# Designing a minibinder for a Donghicola STAS domain-containing protein

The target, a STAS domain-containing protein from Donghicola: MASDSLSTLTLEPDDWLDDPETAIGALSAAVATGEVCVDASGPRMLPAQVLQMLISARKSVEAQGGRFVLRAPSEGVVRSLTALGFADYFEGALQ

The starting design, a 94-residue minibinder: SSLEKLLEIAKENADDIIDRIEEKDEDEREKLIDRVLKYLIEEYKEFVKPASSKSKKIFKAIIKLIFNQILKHMKDKKKKEELEKIFEKALNEN

The two are predicted to dock like this:
Amino acid sequence: MASDSLSTLTLEPDDWLDDPETAIGALSAAVATGEVCVDASGPRMLPAQVLQMLISARKSVEAQGGRFVLRAPSEGVVRSLTALGFADYFEGALQ
Amino acid sequence: SSLEKLLEIAKENADDIIDRIEEKDEDEREKLIDRVLKYLIEEYKEFVKPASSKSKKIFKAIIKLIFNQILKHMKDKKKKEELEKIFEKALNEN
């Protein structure tokens, strides 16, 4: 019973670092709907600060019984997760 | 303020990375710390160094916080000093 009205957030590390308040706001809005879906296909690497924004969003949405999805992570995103020690953490959330 | 929120995110990020480090046995901890610190230096070069002057100051402070918090967990004094020098050099190239 997935909602077709739920949107996918595009992972844009340059933009999220330059305007983190807007990025955090968008993630918080997604948390409020019960599903956080992030398209990770574009980035060449994932900055540690952006990773933390994703971790915070996942913790928040799962605390209320929702779900977190990291969609189509690029090779660079996967390498970043591995380098930072978070590959296992995100394994169950990958699509 | 937005700066205060960003600093709290950075502290949580460092804590979460440290938790992953502490899950490793002793032989793997130093390797993971080394890998993470080198990754942060590359992140600085990729995202922070080319940023606008205003954004750069903020992100530089954030990356220094994360780097230094994680560096505290490295036991190899020679490697610790080496990584510190590499990071300071990267910070000062701009």

All structures and binding changes here were computational predictions, not laboratory observations.

## Step 1: p.Arg35Ala

We began in the binder's second helix, where Arg35 hydrogen-bonded to the backbone of target Thr82 and Ala83 and leaned on Ala83. Upon p.Arg35Ala, the complex was predicted to form less readily. The model could not place the variant reliably; presumably alanine was too short to replace arginine's contacts. We kept the starting sequence as the working design.

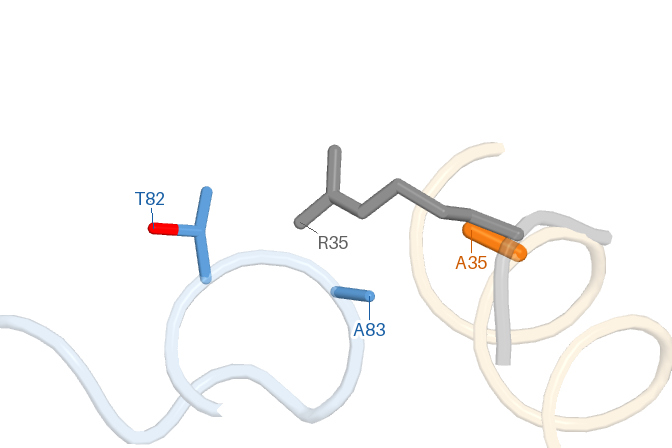
Binder p.Arg35Ala near target Thr82 and Ala83, with the old side chain gray, the new one orange and target residues blue. Dashes in these pictures mark polar contacts in a single prediction; only those that persist from model to model count as bonds in the text.

## Step 2: p.Tyr39Leu

One turn along, binder Tyr39 nestled against target Met45, Ser80, Ala83 and Leu84, hydrogen-bonding to Ser80 and the Leu46 backbone. In the model, the p.Tyr39Leu variant performed far worse than the working design and was dropped. No dependable pose emerged, but leucine probably could not fill the ring's space.

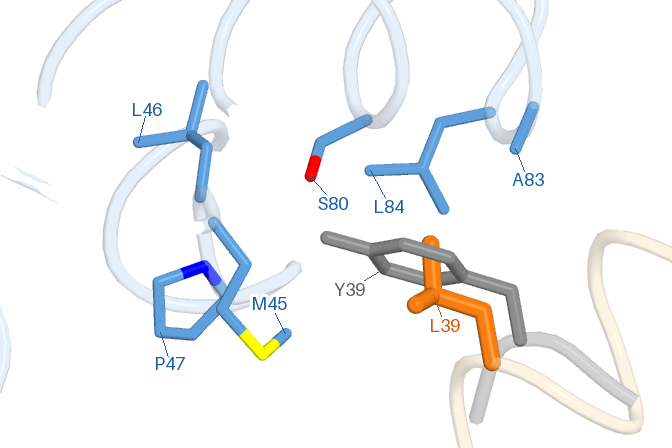
Binder p.Tyr39Leu with target Met45, Leu46, Ser80, Ala83 and Leu84.

## Step 3: p.Asn13Lys

In the first helix, binder Asn13 rested against target Ala48 and Gln52 and hydrogen-bonded to the Ala48 backbone. A note on p.Asn13Lys: it weakened predicted affinity, so asparagine stayed. The binding geometry was uncertain, though a long, charged side chain plausibly fitted badly where a compact amide had been.

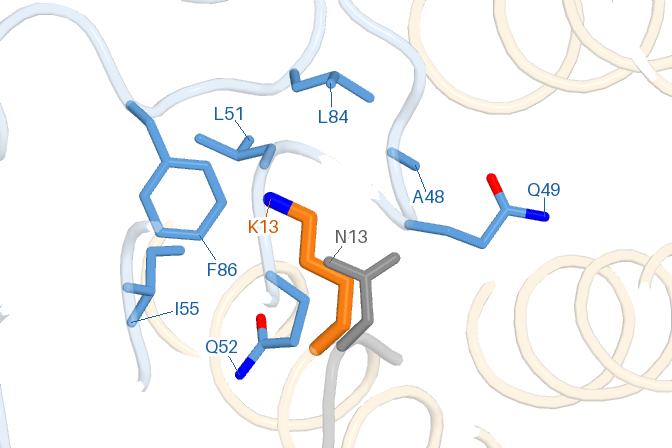
Binder p.Asn13Lys with target Ala48, Gln49 and Gln52.

## Step 4: p.Glu43Ile

Binder Glu43, in the second helix, lay against target Pro47 and Ala48, hydrogen-bonding to Gln49 and the Ala48 backbone. Our model suggested that p.Glu43Ile greatly hindered recognition of the target. It offered no trustworthy pose, but isoleucine's side chain cannot accept hydrogen bonds, a likely cost here. We retained glutamate.

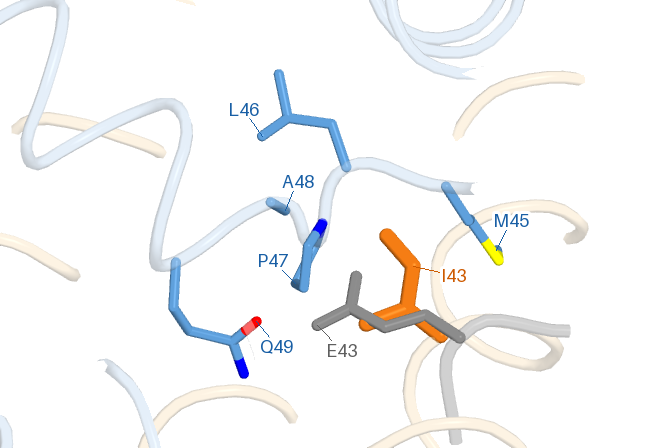
Binder p.Glu43Ile with target Pro47, Ala48 and Gln49.

## Step 5: p.Arg20Glu

Back in the first helix, binder Arg20 touched target Phe86 and hydrogen-bonded to the Gly85 backbone. Upon p.Arg20Glu, the modelled complex formed less readily, and we set the change aside. Its placement was unresolved; perhaps the shorter, negative side chain suited neither the aromatic ring nor a backbone carbonyl.

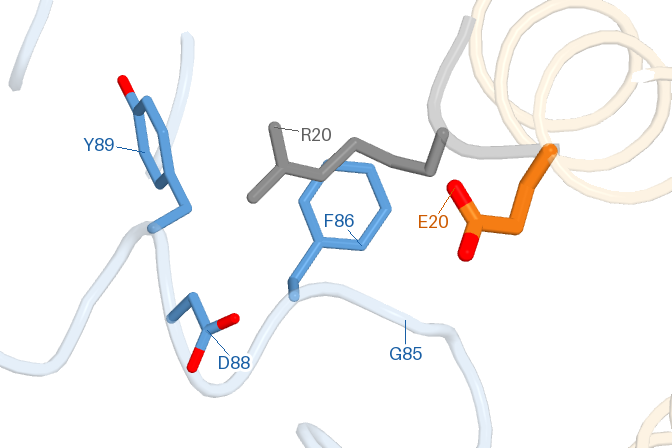
Binder p.Arg20Glu with target Gly85 and Phe86.

## Step 6: p.Tyr39Ile

We returned to binder Tyr39, seated among target Met45, Ser80, Ala83 and Leu84. Against the target, the p.Tyr39Ile variant was predicted to perform far worse than the working design, and was discarded. Again there was no reliable pose. Taken with leucine, this suggested that being hydrophobic was not enough.

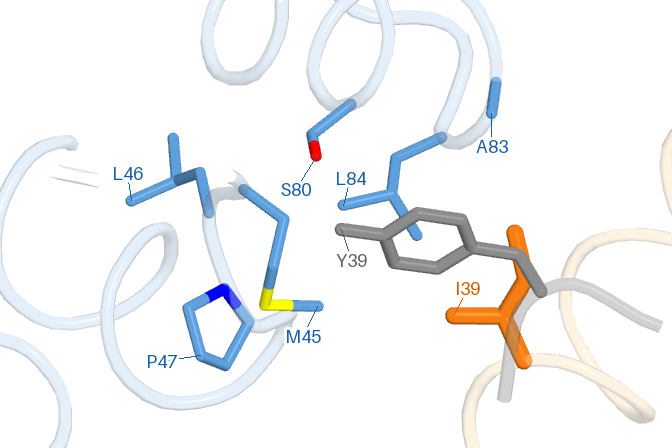
Binder p.Tyr39Ile with target Met45, Leu46, Ser80, Ala83 and Leu84.

## Step 7: p.Ser55Lys

In the third helix, binder Ser55 hydrogen-bonded to target Asp18. As for p.Ser55Lys, it greatly improved predicted affinity and entered the working design. Lysine lay along Asp18 and formed a salt bridge with it, while binder Ser2 lost touch with target Glu21. Pairing that acid with a flexible positive side chain likely explained the gain.

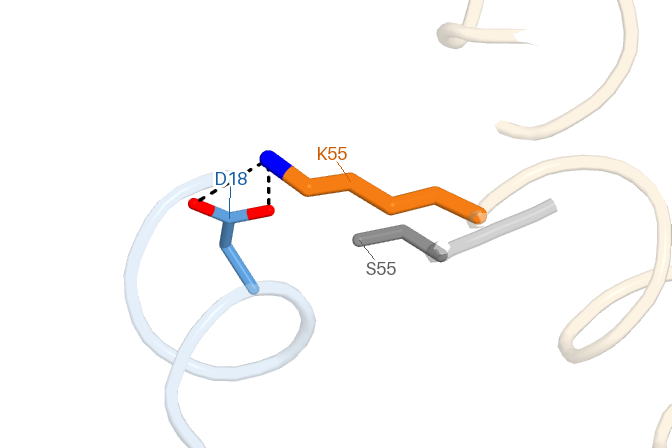
Binder p.Ser55Lys with target Asp18.

## Step 8: p.Leu6Gln

Early in the first helix, binder Leu6 sat against target Pro20. Our model suggested that p.Leu6Gln enhanced recognition, and we carried it forward alongside Lys55. Gln6 kept the proline contact, and its backbone now hydrogen-bonded to target Gln49. Glutamine may have offered enough carbon surface for Pro20 while better suiting the polar neighbor.

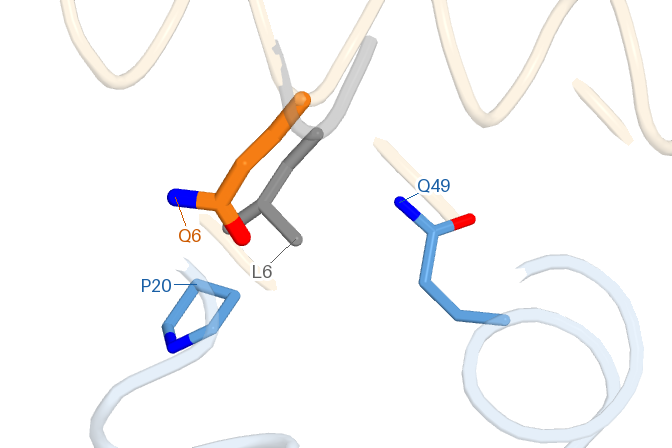
Binder p.Leu6Gln with target Pro20 and Gln49.

## Step 9: p.Ile62Asn

Binder Ile62, in the third helix, also pressed against target Gln49. Upon p.Ile62Asn, the complex was predicted to form less readily, so isoleucine stayed. Asparagine only grazed Gln49, and although binder Ile66 picked up contact there, Gln6 lost its backbone hydrogen bond. Isoleucine's nonpolar bulk may have held Gln49 in position.

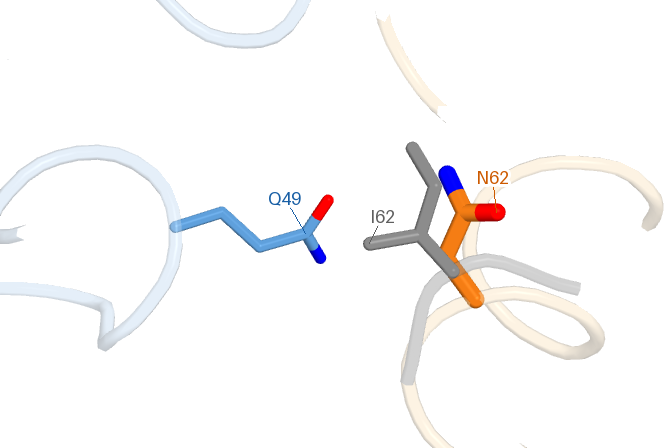
Binder p.Ile62Asn with target Gln49.

## Step 10: p.Tyr39Phe

Next came p.Tyr39Phe, removing the hydroxyl through which binder Tyr39 bonded to target Ser80 and the Leu46 backbone. In the model, this variant performed on par with the working design, which kept tyrosine. Phenylalanine preserved the packing against Met45, Ser80, Ala83 and Leu84 without those bonds, and binder Arg35 lost its bond to the Ala83 backbone. Recall leucine and isoleucine: the ring, more than the hydroxyl, appeared to matter.

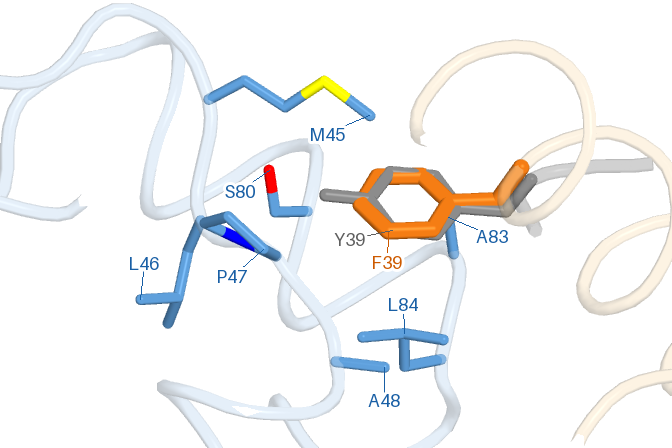
Binder p.Tyr39Phe with target Met45, Leu46, Ser80, Ala83 and Leu84.

## Step 11: p.Ile66Tyr

Binder Ile66, in the third helix, only brushed target Gln49. A note on p.Ile66Tyr: it sharply weakened predicted affinity and was not kept. Tyrosine reached target Ala48 and Gln49, binder Asp16 met target Ile55, and the binder's Asn13 backbone bonded to Gln52. But Gln6 lost its backbone bond to Gln49, and binder Ile9 left Gln49 and Gln52. The bulky ring probably nudged the first helix out of place.

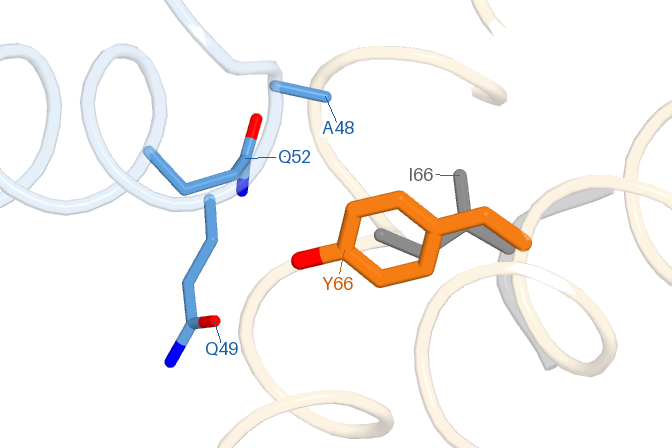
Binder p.Ile66Tyr with target Ala48, Gln49 and Gln52.

## Step 12: p.Leu32Gln

In the second helix, binder Leu32 made only glancing contact with target Ala83 and Gly85. Our model suggested that p.Leu32Gln enhanced recognition, and it joined the working design. Glutamine hydrogen-bonded to the Ala83 backbone, and binder Glu43 gained contact with target Met45. Meanwhile, binder Arg20 lost its bond to the Gly85 backbone, and Arg35 its bonds to Thr82 and Ala83. An amide likely suited this exposed backbone better than leucine, though the contacts alone did not explain the net gain.

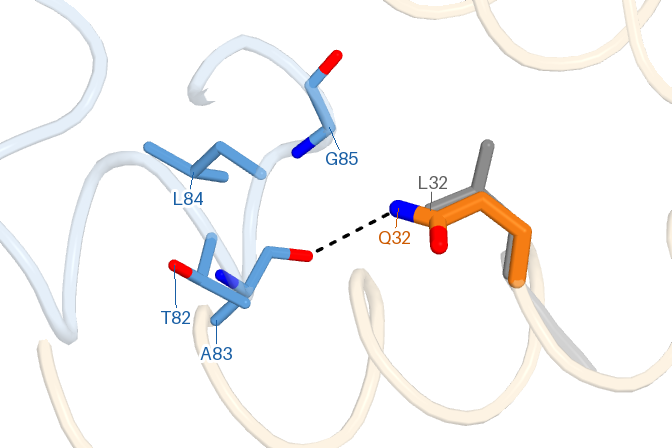
Binder p.Leu32Gln with target Thr82, Ala83 and Gly85.

## Step 13: p.Asp16Ser

Binder Asp16, in the first helix, hydrogen-bonded to target Gln52 and formed a salt bridge with Lys59. Upon p.Asp16Ser, the modelled complex formed about as readily, and we kept aspartate. Serine preserved the Gln52 bond but not the salt bridge, while binder Arg20 regained its bond to Gly85. That bridge was apparently dispensable, or its loss was offset.

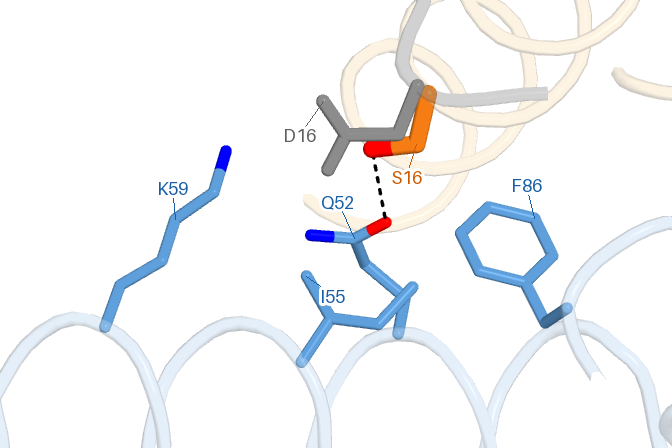
Binder p.Asp16Ser with target Gln52 and Lys59.

## Step 14: p.Glu12Lys

A turn earlier, binder Glu12 rested against target Gln52. The p.Glu12Lys variant was predicted to perform on par with the working design and was not adopted. Lysine gave up that contact and brought its positive charge near target Lys59, while binder Arg20 again bonded to Gly85. Perhaps water and side-chain flexibility softened the repulsion.

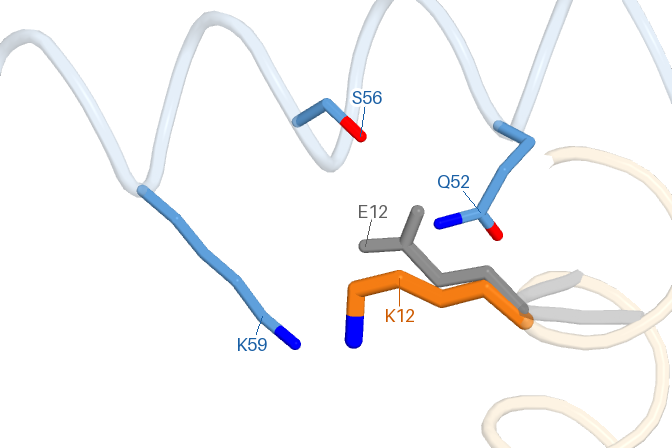
Binder p.Glu12Lys with target Gln52 and Lys59.

## Step 15: p.Ser2Lys

At the start of the first helix, binder Ser2 by now had no consistent contact with the target. As for p.Ser2Lys, it left predicted affinity essentially as it was, so serine remained. Lysine reached target Pro20, and binder Arg20's bond to Gly85 reappeared. A contact from a mobile helix end was probably worth little.

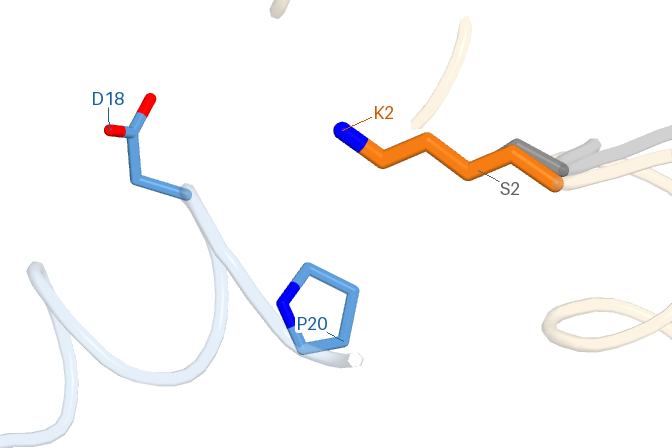
Binder p.Ser2Lys with target Asp18 and Pro20.

## Step 16: p.Lys55Arg

We revisited binder Lys55, which lay against target Asp18 in a salt bridge. Our model suggested that p.Lys55Arg did not appreciably affect recognition, and lysine stayed. Arginine made the same contacts; elsewhere, binder Arg20 bonded to Gly85, and binder Glu46 lost its salt bridge with target Arg44. Either long, positive side chain seemed to satisfy Asp18.

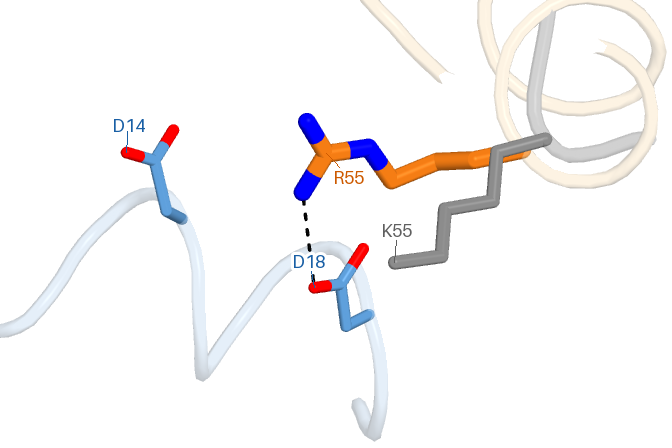
Binder p.Lys55Arg with target Asp14 and Asp18.

## Step 17: p.Asn13Glu

Binder Asn13 still lay against target Ala48 and Gln52, bonded to the Ala48 backbone. Upon p.Asn13Glu, the complex was predicted to form far less readily, and we rejected the change. Glutamate touched only Gln52, while binder Gln6 lost its backbone bond to Gln49 and binder Ile9 lost contact with that residue. Since lysine had also fared worse, the site seemed to prefer a short, neutral amide to a longer side chain of either charge.

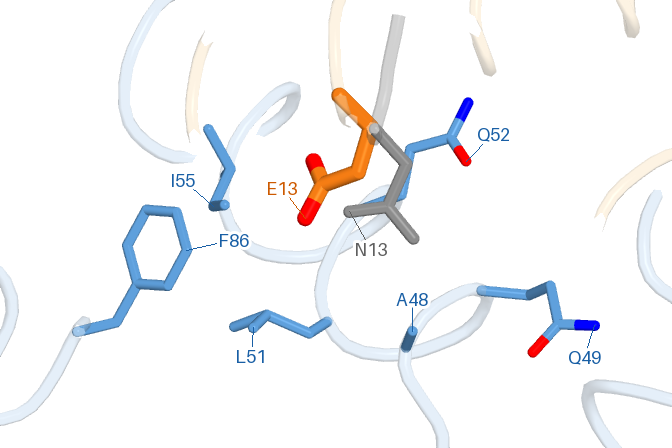
Binder p.Asn13Glu with target Ala48, Gln49 and Gln52.

## The final design

The best design carried p.Leu6Gln, p.Leu32Gln and p.Ser55Lys. It was predicted to bind far better than the start, with a confidently modelled interface.

Its sequence: SSLEKQLEIAKENADDIIDRIEEKDEDEREKQIDRVLKYLIEEYKEFVKPASSKKKKIFKAIIKLIFNQILKHMKDKKKKEELEKIFEKALNEN

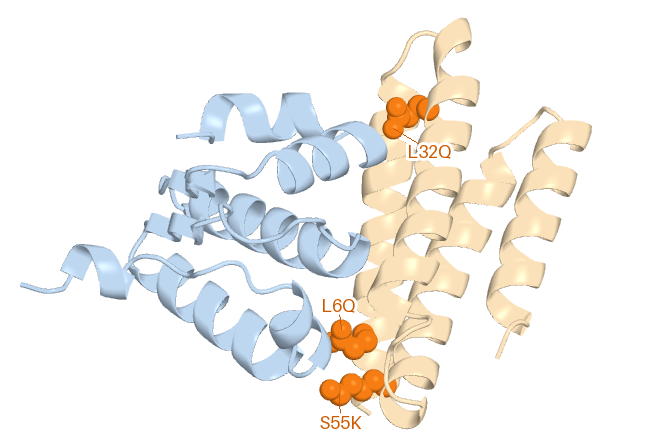
The whole final complex, with the target pale blue, the binder pale orange and side chains that differ from the start as orange spheres.

## What this target wanted from a binder

The predictions favored an aromatic ring at binder position 39, against target Met45, Ser80, Ala83 and Leu84, and lysine or arginine at 55, facing target Asp18. They also favored polar side chains able to bond to the target's backbone: Asn13 and Glu43 at Ala48, and Gln32 at Ala83. Around target Gln49, they preferred binder Gln6 and the nonpolar bulk of Ile62.

Binder Arg20 and Arg35 outperformed their replacements, although their hydrogen bonds came and went. Binder Ile9, Ile17, Val36, Phe47 and Phe59 supplied further packing but were never varied, while positions 2, 12 and 16 tolerated the changes tried.

The predictions argued against leucine or isoleucine at 39, long charged residues at 13, isoleucine at 43, glutamate at 20, alanine at 35, asparagine at 62 and a bulky ring at 66. Added contacts alone did not ensure better predicted binding, particularly when they disturbed the fit around target Gln49 and Gln52.